Designing a minibinder against a copper amine oxidase-like N-terminal domain

Target sequence: MPVNFIPKTKIVLQVGNSVALVNDKTVKLDASPKIVKDRTLVPLRFIAEAFGADVQWNSVFKLVIIKLQDKEIILQIGTSYASVGDKKYILDTAPIIDKGYTMVPIRFIAEALNSSVEWDSTTKTVTIVYPK

Starting binder, 64 residues: MKSFSKSYYYVFEIVMKLLQEYRDDEEVWLLLLKIAKEIIKNGGEPTEELQMRLKKAMKILEKR

In silico complex, binder last:
């Protein structure tokens, strides 16, 4: 399917809330968004899979490997580095592991997954739309 | 007892250490990621393709 024909997926997350919306339907999260060092971190696998990505974990190399459409993203845990379409990307905050789930800054989601991301500081709500 | 080859474990350990060591060298780090992906894909088997990629990586590192 050409990129301009991919239907949009909208995700709404809230800091501290284990319930998210995916296209206005409620979904339970295992790891809620959180604020760390003044950055909003969100669960990477949940978001990528909601956009139709294949997500693999390799414990030997500490890599999260994401395939979304024709794009491959590789995140190295323990560093602030990722590969996005075979180019090095530096995260503004290192990923953390929360309850066994990789948490990444929302800027990484916007840039690596070609998404629009809106943050509402009053409600602490993140709205993510893919594709951008 | 069927034991896994010590060379497979050693290759995994070397590549992991190199990924950390060269994390600030974009060209080398991206090459090491490609090698890590090949190792993951083949379950650590020493394929001819993996050996060629390792030789290419070592040659680039010698220029550093």
């Amino acid at each position: 399917m050409p990129v301009n024909f991919i239907p949009k997926t909208k995700i709404v997350l809230q800091v501290g809330n284990s319930v998210a919306l995916v296209n206005d339907k409620t979904v339970k999260l295992d790891a809620s968004p959180k604020i760390v060092k003044d950055r909003t971190l969100v669960p990477l696998r949940f978001i990528a899979e909601a956009f139709g990505a294949d997500v693999q974990w390799n414990s030997v190399f500490k890599l999260v490997i994401i395939k979304l459409q024709d794009k491959e993203i590789i995140l190295q845990i323990g560093t602030s580095y990722a590969s996005v379409g075979d180019k090095k990307y530096i995260l503004d905050t290192a990923p953390i592991i929360d309850k066994g789930y990789t948490m990444v800054p929302i800027r990484f989601i916007a840039e690596a997954l070609n998404s629009s991301v809106e943050w509402d500081s009053t409600t602490k709500t993140v709205t993510i739309v893919y594709p951008k | 007892m069927k034991s896994f080859s010590k060379s497979y474990y050693y290759v995994f350990e070397i590549v992991m250490k190199l990924l950390q060591e060269y994390r600030d060298d974009e060209e080398v780090w991206l090459l090491l990621l490609k090698i890590a992906k090949e190792i993951i894909k083949n379950g650590g088997e020493p394929t001819e393709e993996l050996q060629m990629r390792l030789k290419k990586a070592m040659k680039i590192l010698e220029k550093r």

The target was a copper amine oxidase-like N-terminal domain-containing protein from Caldisericota. The site lay across its strands and loops from Q56 to I90, and included aromatic, aliphatic and charged side chains. All structures and binding effects described here were computed, and none was measured. Each design was made by mutating the best binder so far, called the reference, and was compared with it.

The first design carried A36I in the binder's second helix. The starting binder had no reliable pose, so the alanine had no assignable contacts. The ranking stayed about level, and the start remained the reference. With isoleucine the pose was still unresolved.

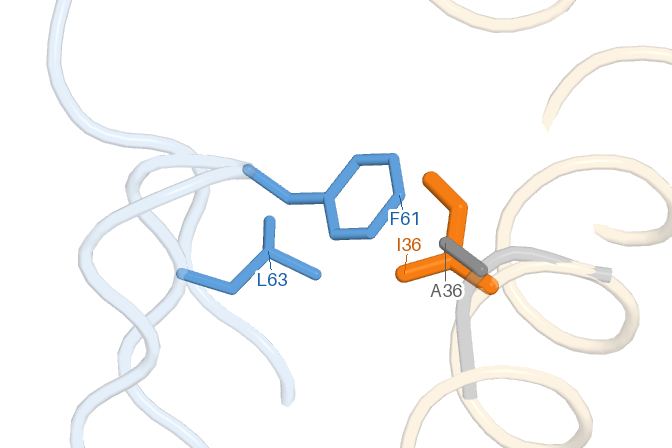
A36I is shown with target F61 and L63, with the old side chain gray, the new one orange and target residues blue. These views use one predicted model apiece and draw its polar contacts as dashes; a bond that most other predictions lack is treated as absent in the text.

K41D reversed a charge on the same helix, where the lysine's contacts were likewise unknown. This design ranked higher and became the reference. A pose emerged, yet D41 made no lasting contact with the target, so the contacts did not explain the gain.

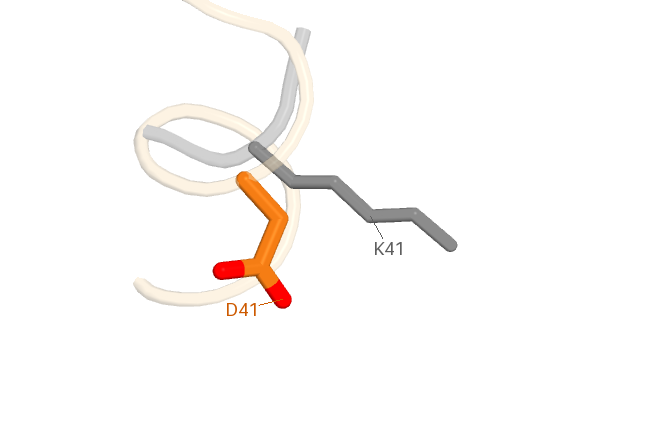
K41D is shown with no target residue near enough to draw.

K37H replaced a lysine that lay against target I65 and I74 and formed a salt bridge with target E72, though it was also near the like charge of target K67. The design ranked far lower and had no dependable pose. Histidine, shorter and mostly neutral, probably could not both cover the isoleucines and pair with the glutamate.

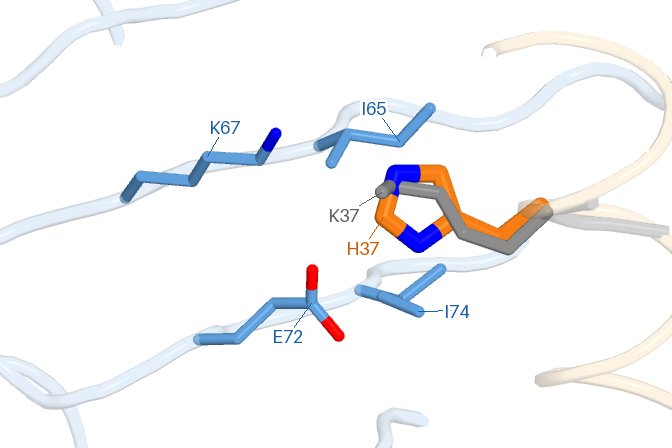
K37H is shown with target I65, K67, E72 and I74.

Next came M16F, D24P and L30A together. In the binder's first helix, M16 had rested on target F61; loop residue D24 had hydrogen bonded to target Y81, and L30 in the second helix had touched target K87. The combination ranked lower. Its pose was uncertain, and no single mutation could be blamed.

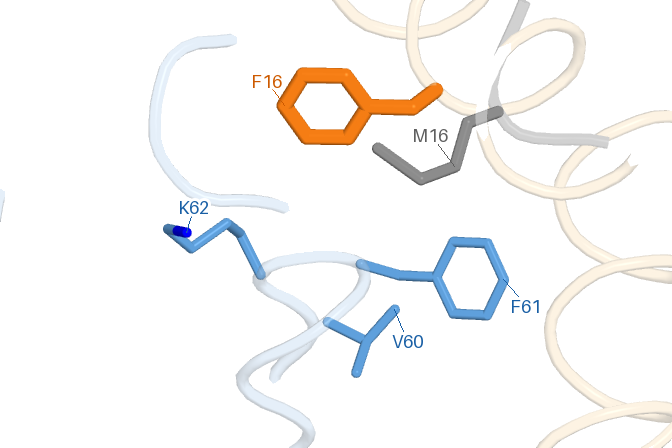
M16F is shown with target V60, F61 and K62.

M16R alone put a charged side chain in place of the methionine on target F61. It ranked higher and was carried forward. The arginine only grazed target V60 and F61, but the backbone of binder L19 gained a hydrogen bond to target Q76, while binder W29 and L33 lost some packing. The benefit may have come from a small resettling of the interface.

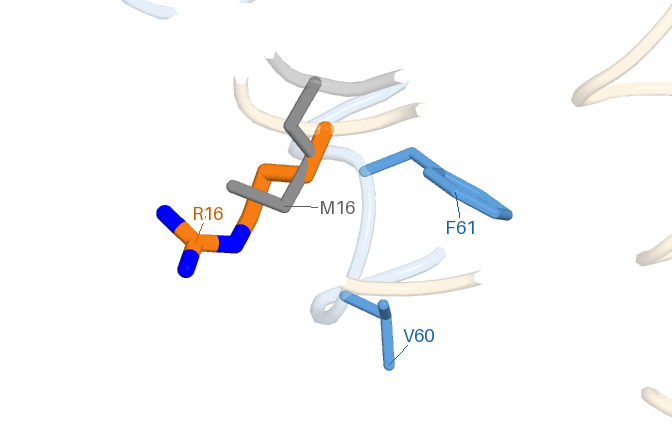
M16R is shown with target V60 and F61.

L33V and A36P changed second-helix residues that had contacted target L63 and F61, respectively. The result ranked far lower, and no clear pose remained. Proline disrupts a helix's backbone hydrogen bonds, making it the likelier cause, although it was not tested alone.

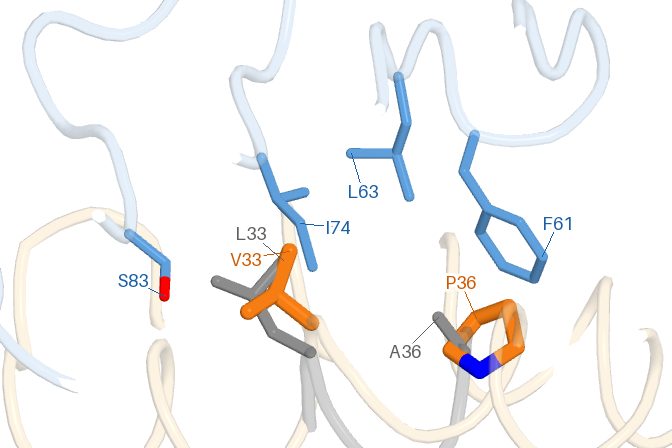
L33V and A36P are shown with target F61, L63, I74 and S83.

I39E introduced an acid where the isoleucine had packed against target F61. This design also ranked far lower. The glutamate still reached the ring, but binder L19 no longer did. A charge was probably costly in this hydrophobic cluster.

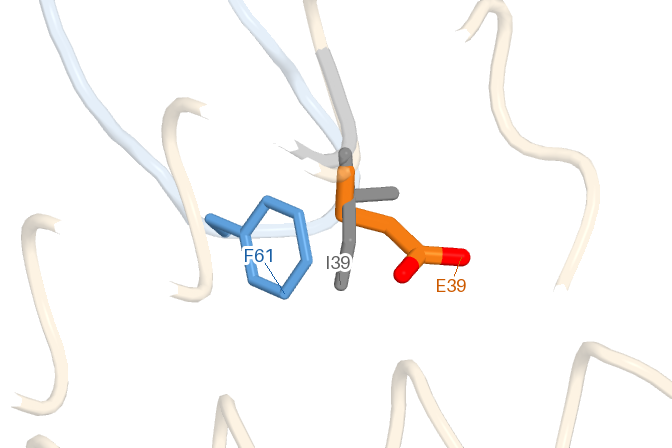
I39E is shown with target F61.

I39F exchanged the same isoleucine on target F61 for an aromatic residue. It ranked lower. F39 kept that contact, while binder L19 lost both F61 and its backbone hydrogen bond to target Q76. Shape therefore seemed to matter here as well as hydrophobicity.

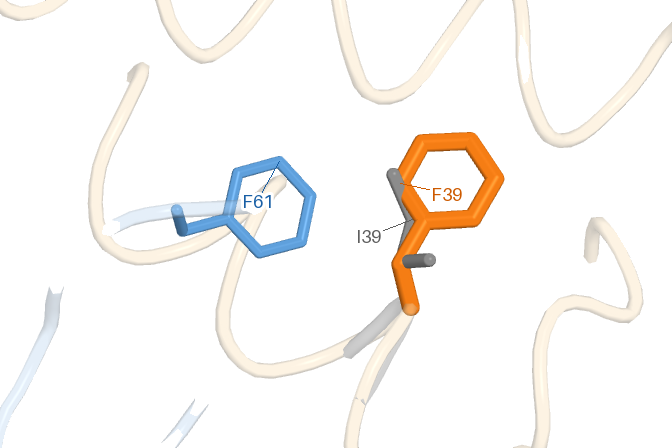
I39F is shown with target F61.

The next design combined F12Y, L19M and D24S. F12 had brushed target V60 and F61, L19 had contacted target F61 and Q76, and D24 had hydrogen bonded to target Y81. The ranking hardly moved, and the reference stood. Y12 packed on V60 and F61, M19 kept F61, and S24 made a backbone hydrogen bond with Y81. Binder E26 gained a salt bridge to target K88 as binder R23 lost contacts, so gains and losses may have cancelled.

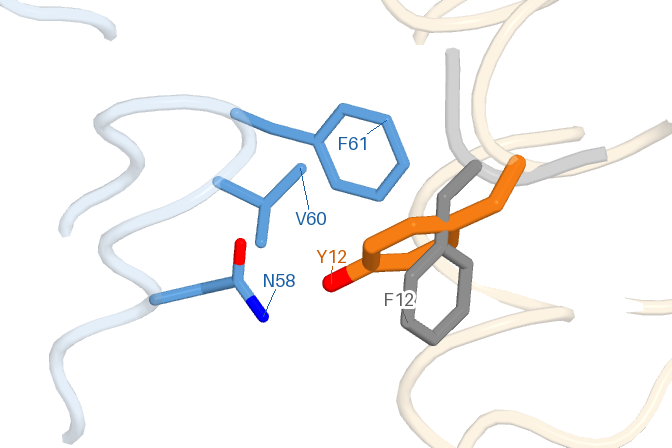
F12Y is shown with target N58, V60 and F61.

E26K and W29Y altered the start of the second helix. E26 had lain against target K88, while W29 had hydrogen bonded to target Q76 and covered target Y81, A82, S83 and K88. The pair ranked lower. Y29 kept the hydrogen bond but packed on Q76, T79 and Y81, and K26 met Y81 and K88. Either the smaller ring or the pairing of two lysines could have been responsible.

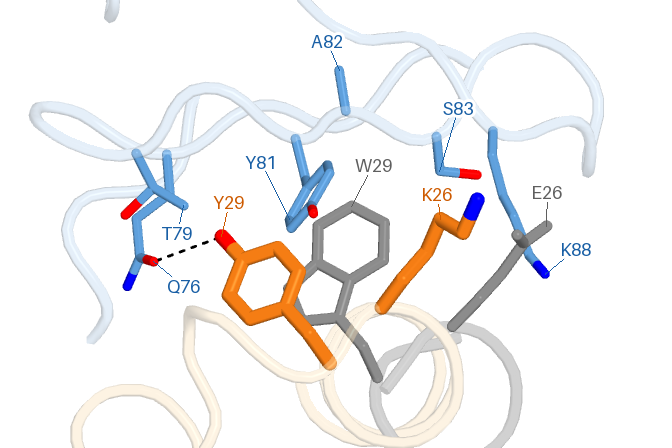
W29Y and E26K are shown with target Q76, T79, Y81, A82, S83 and K88.

A36F and D41W enlarged an alanine that touched target F61 and an aspartate with no stable partner. This design ranked lower. F36 met F61, and W41 spread over target Q56, N58, L63 and I65, but the binder shifted and its V15 and L19 left F61. The new contacts apparently did not repay the displacement.

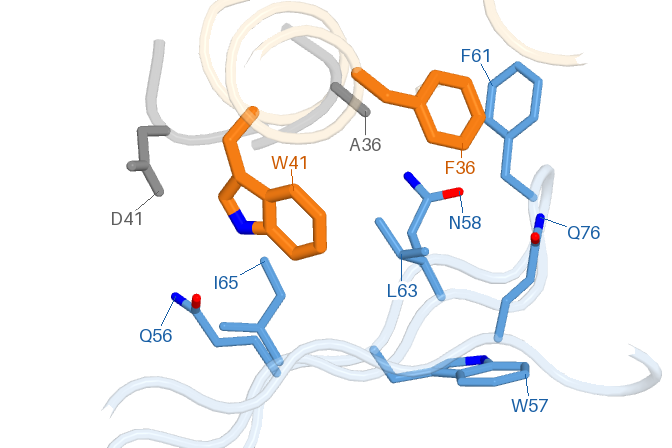
D41W and A36F are shown with target Q56, W57, N58, F61, L63, I65 and Q76.

K34S, K37R and I40F followed. K34 had formed a salt bridge with target D86, K37 had contacted target I65 and E72, and I40 had rested on target N58 and F61. Together the mutations ranked lower. R37 preserved the salt bridge to E72, but S34 had no regular partner, and F40 lay on target W57 and N58, off F61. The lost D86 and F61 contacts were both plausible causes.

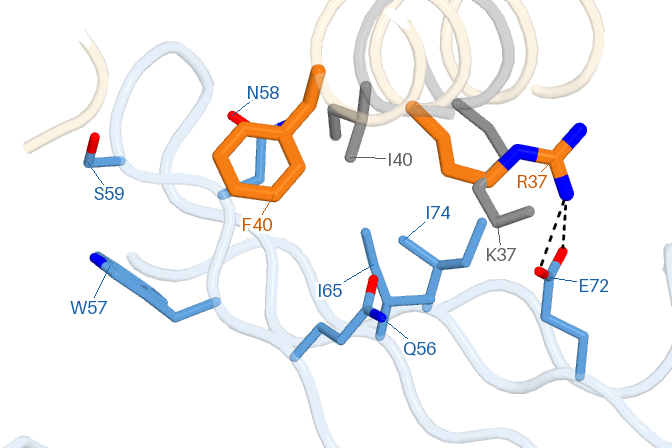
K37R and I40F are shown with target Q56, W57, N58, S59, I65, E72 and I74.

L19V, E26Q and I39Y changed two residues on target F61, one also bonded to target Q76, and the glutamate beside target K88. The design ranked far lower and could not be placed reliably. Disturbing F61 from both helices may have contributed, but the effects could not be separated.

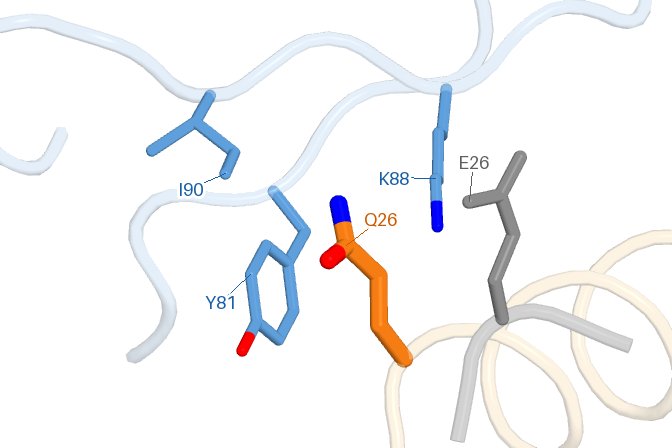
E26Q is shown with target Y81, K88 and I90.

A36L lengthened the alanine next to target F61. On its own it ranked far lower, leaving no convincing pose. There was probably little room here. The neutral result for A36I said little about this, since it came from a binder with no settled pose to lose.

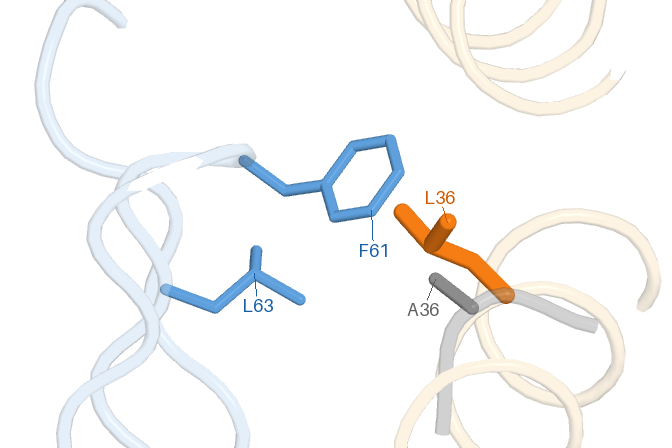
A36L is shown with target F61 and L63.

E26R reversed the charge lying against target K88. It ranked lower. The arginine still touched K88, and binder L19 lost its backbone hydrogen bond to target Q76. Repulsion was a reasonable explanation, and the designs with lysine or glutamine here were consistent with a preference for the acid.

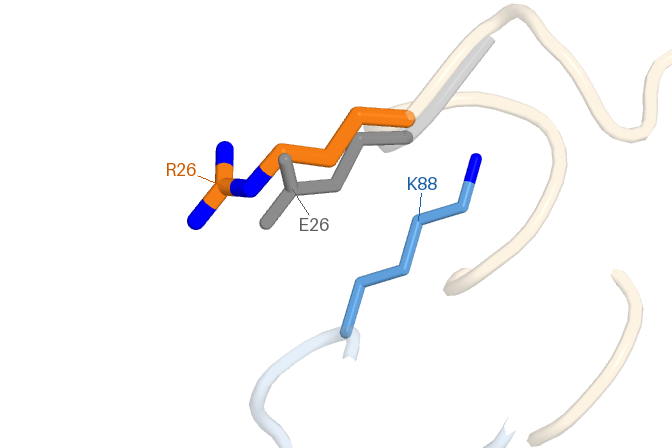
E26R is shown with target K88.

L19I moved the branch point of the leucine that packed on target F61 and bonded through its backbone to target Q76. This design ranked lower too. I19 leaned on Q76 but made neither original interaction. Branching beside the backbone, which valine shares and methionine lacks, may have limited its reach toward F61.

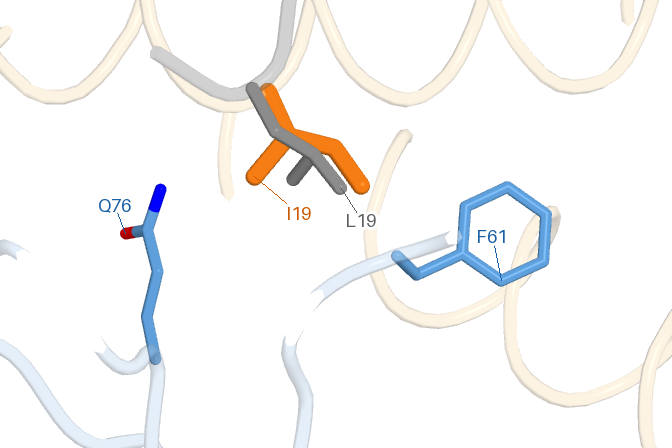
L19I is shown with target F61 and Q76.

L30F and L33A enlarged one leucine and trimmed another. L30 had only skimmed target S83, D86, K87 and K88, while L33 had packed on target L63. The design ranked higher, and both mutations entered the reference. F30 settled against those same residues, and A33 lightly touched target L63 and I74. Binder E26 gained target Y81 and I90, although the bond from binder L19 to target Q76 disappeared. The ring may have filled a gap while the alanine made room, but neither was tested alone.

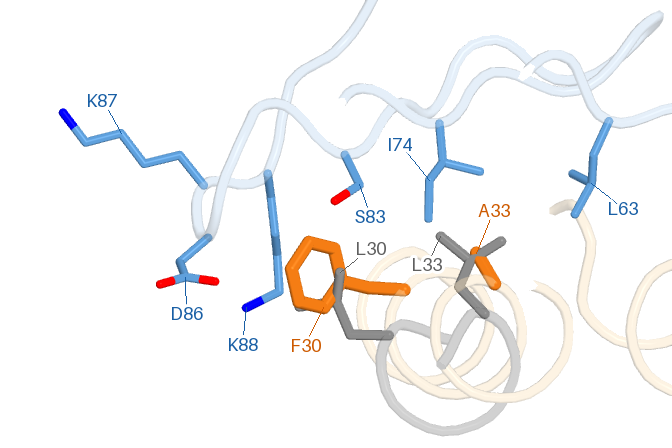
L30F and L33A are shown with target L63, I74, S83, D86, K87 and K88.

F12S, R23K and E45K were then made together. F12 now packed on target V60 and F61, loop residue R23 grazed target T79 and Y81, and loop residue E45 had no persistent contact. This design ranked higher, and all three were kept. S12 only brushed F61, K23 remained marginal and K45 found no steady partner, so the contacts offered no explanation.

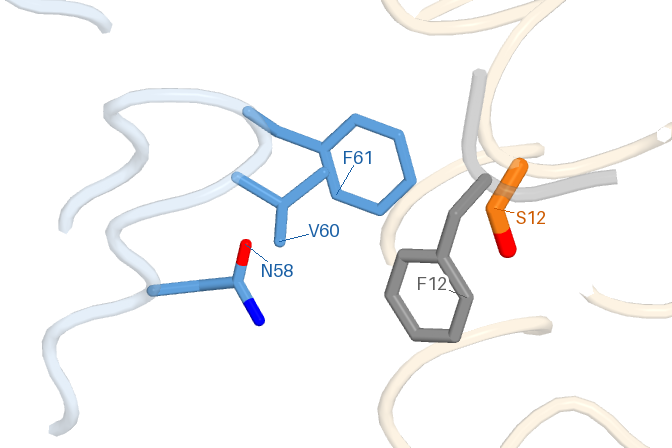
F12S is shown with target N58, V60 and F61.

That design was the best overall, carrying F12S, M16R, R23K, L30F, L33A, K41D and E45K. It ranked far higher than the start, and its interface was predicted with confidence.

Final binder: MKSFSKSYYYVSEIVRKLLQEYKDDEEVWFLLAKIAKEIIDNGGKPTEELQMRLKKAMKILEKR

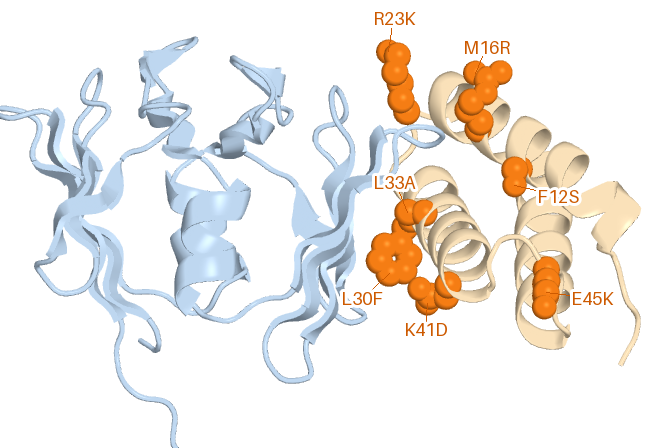
The final complex is shown with the target pale blue, the binder pale orange and the side chains that differ from the start as orange spheres.

The predictions favored a binder that surrounded target F61 with V15, L19, A36, I39 and I40, with R16 alongside. Leucine suited position 19, alanine 36 and isoleucine 39. On the neighboring patch, they favored large aromatics: binder W29 hydrogen bonded to target Q76 and covered target T79, Y81 and A82, while binder F30, introduced with a small residue at 33, covered target S83 and D86 to K88.

Among the polar positions, the predictions favored a long positive side chain at 37, crossing target I65 and I74 to pair with E72, and glutamate at 26 beside target K88. Binder K34 hydrogen bonded to target S83 and the G85 backbone, and binder D24 made a backbone hydrogen bond with target Y81. Aspartate was preferred to lysine at 41, despite ending up near target E72. The changes to avoid, by these predictions, were bulk or proline at 36, an acid or a ring at 39, branching beside the backbone at 19, a positive charge at 26 and histidine at 37.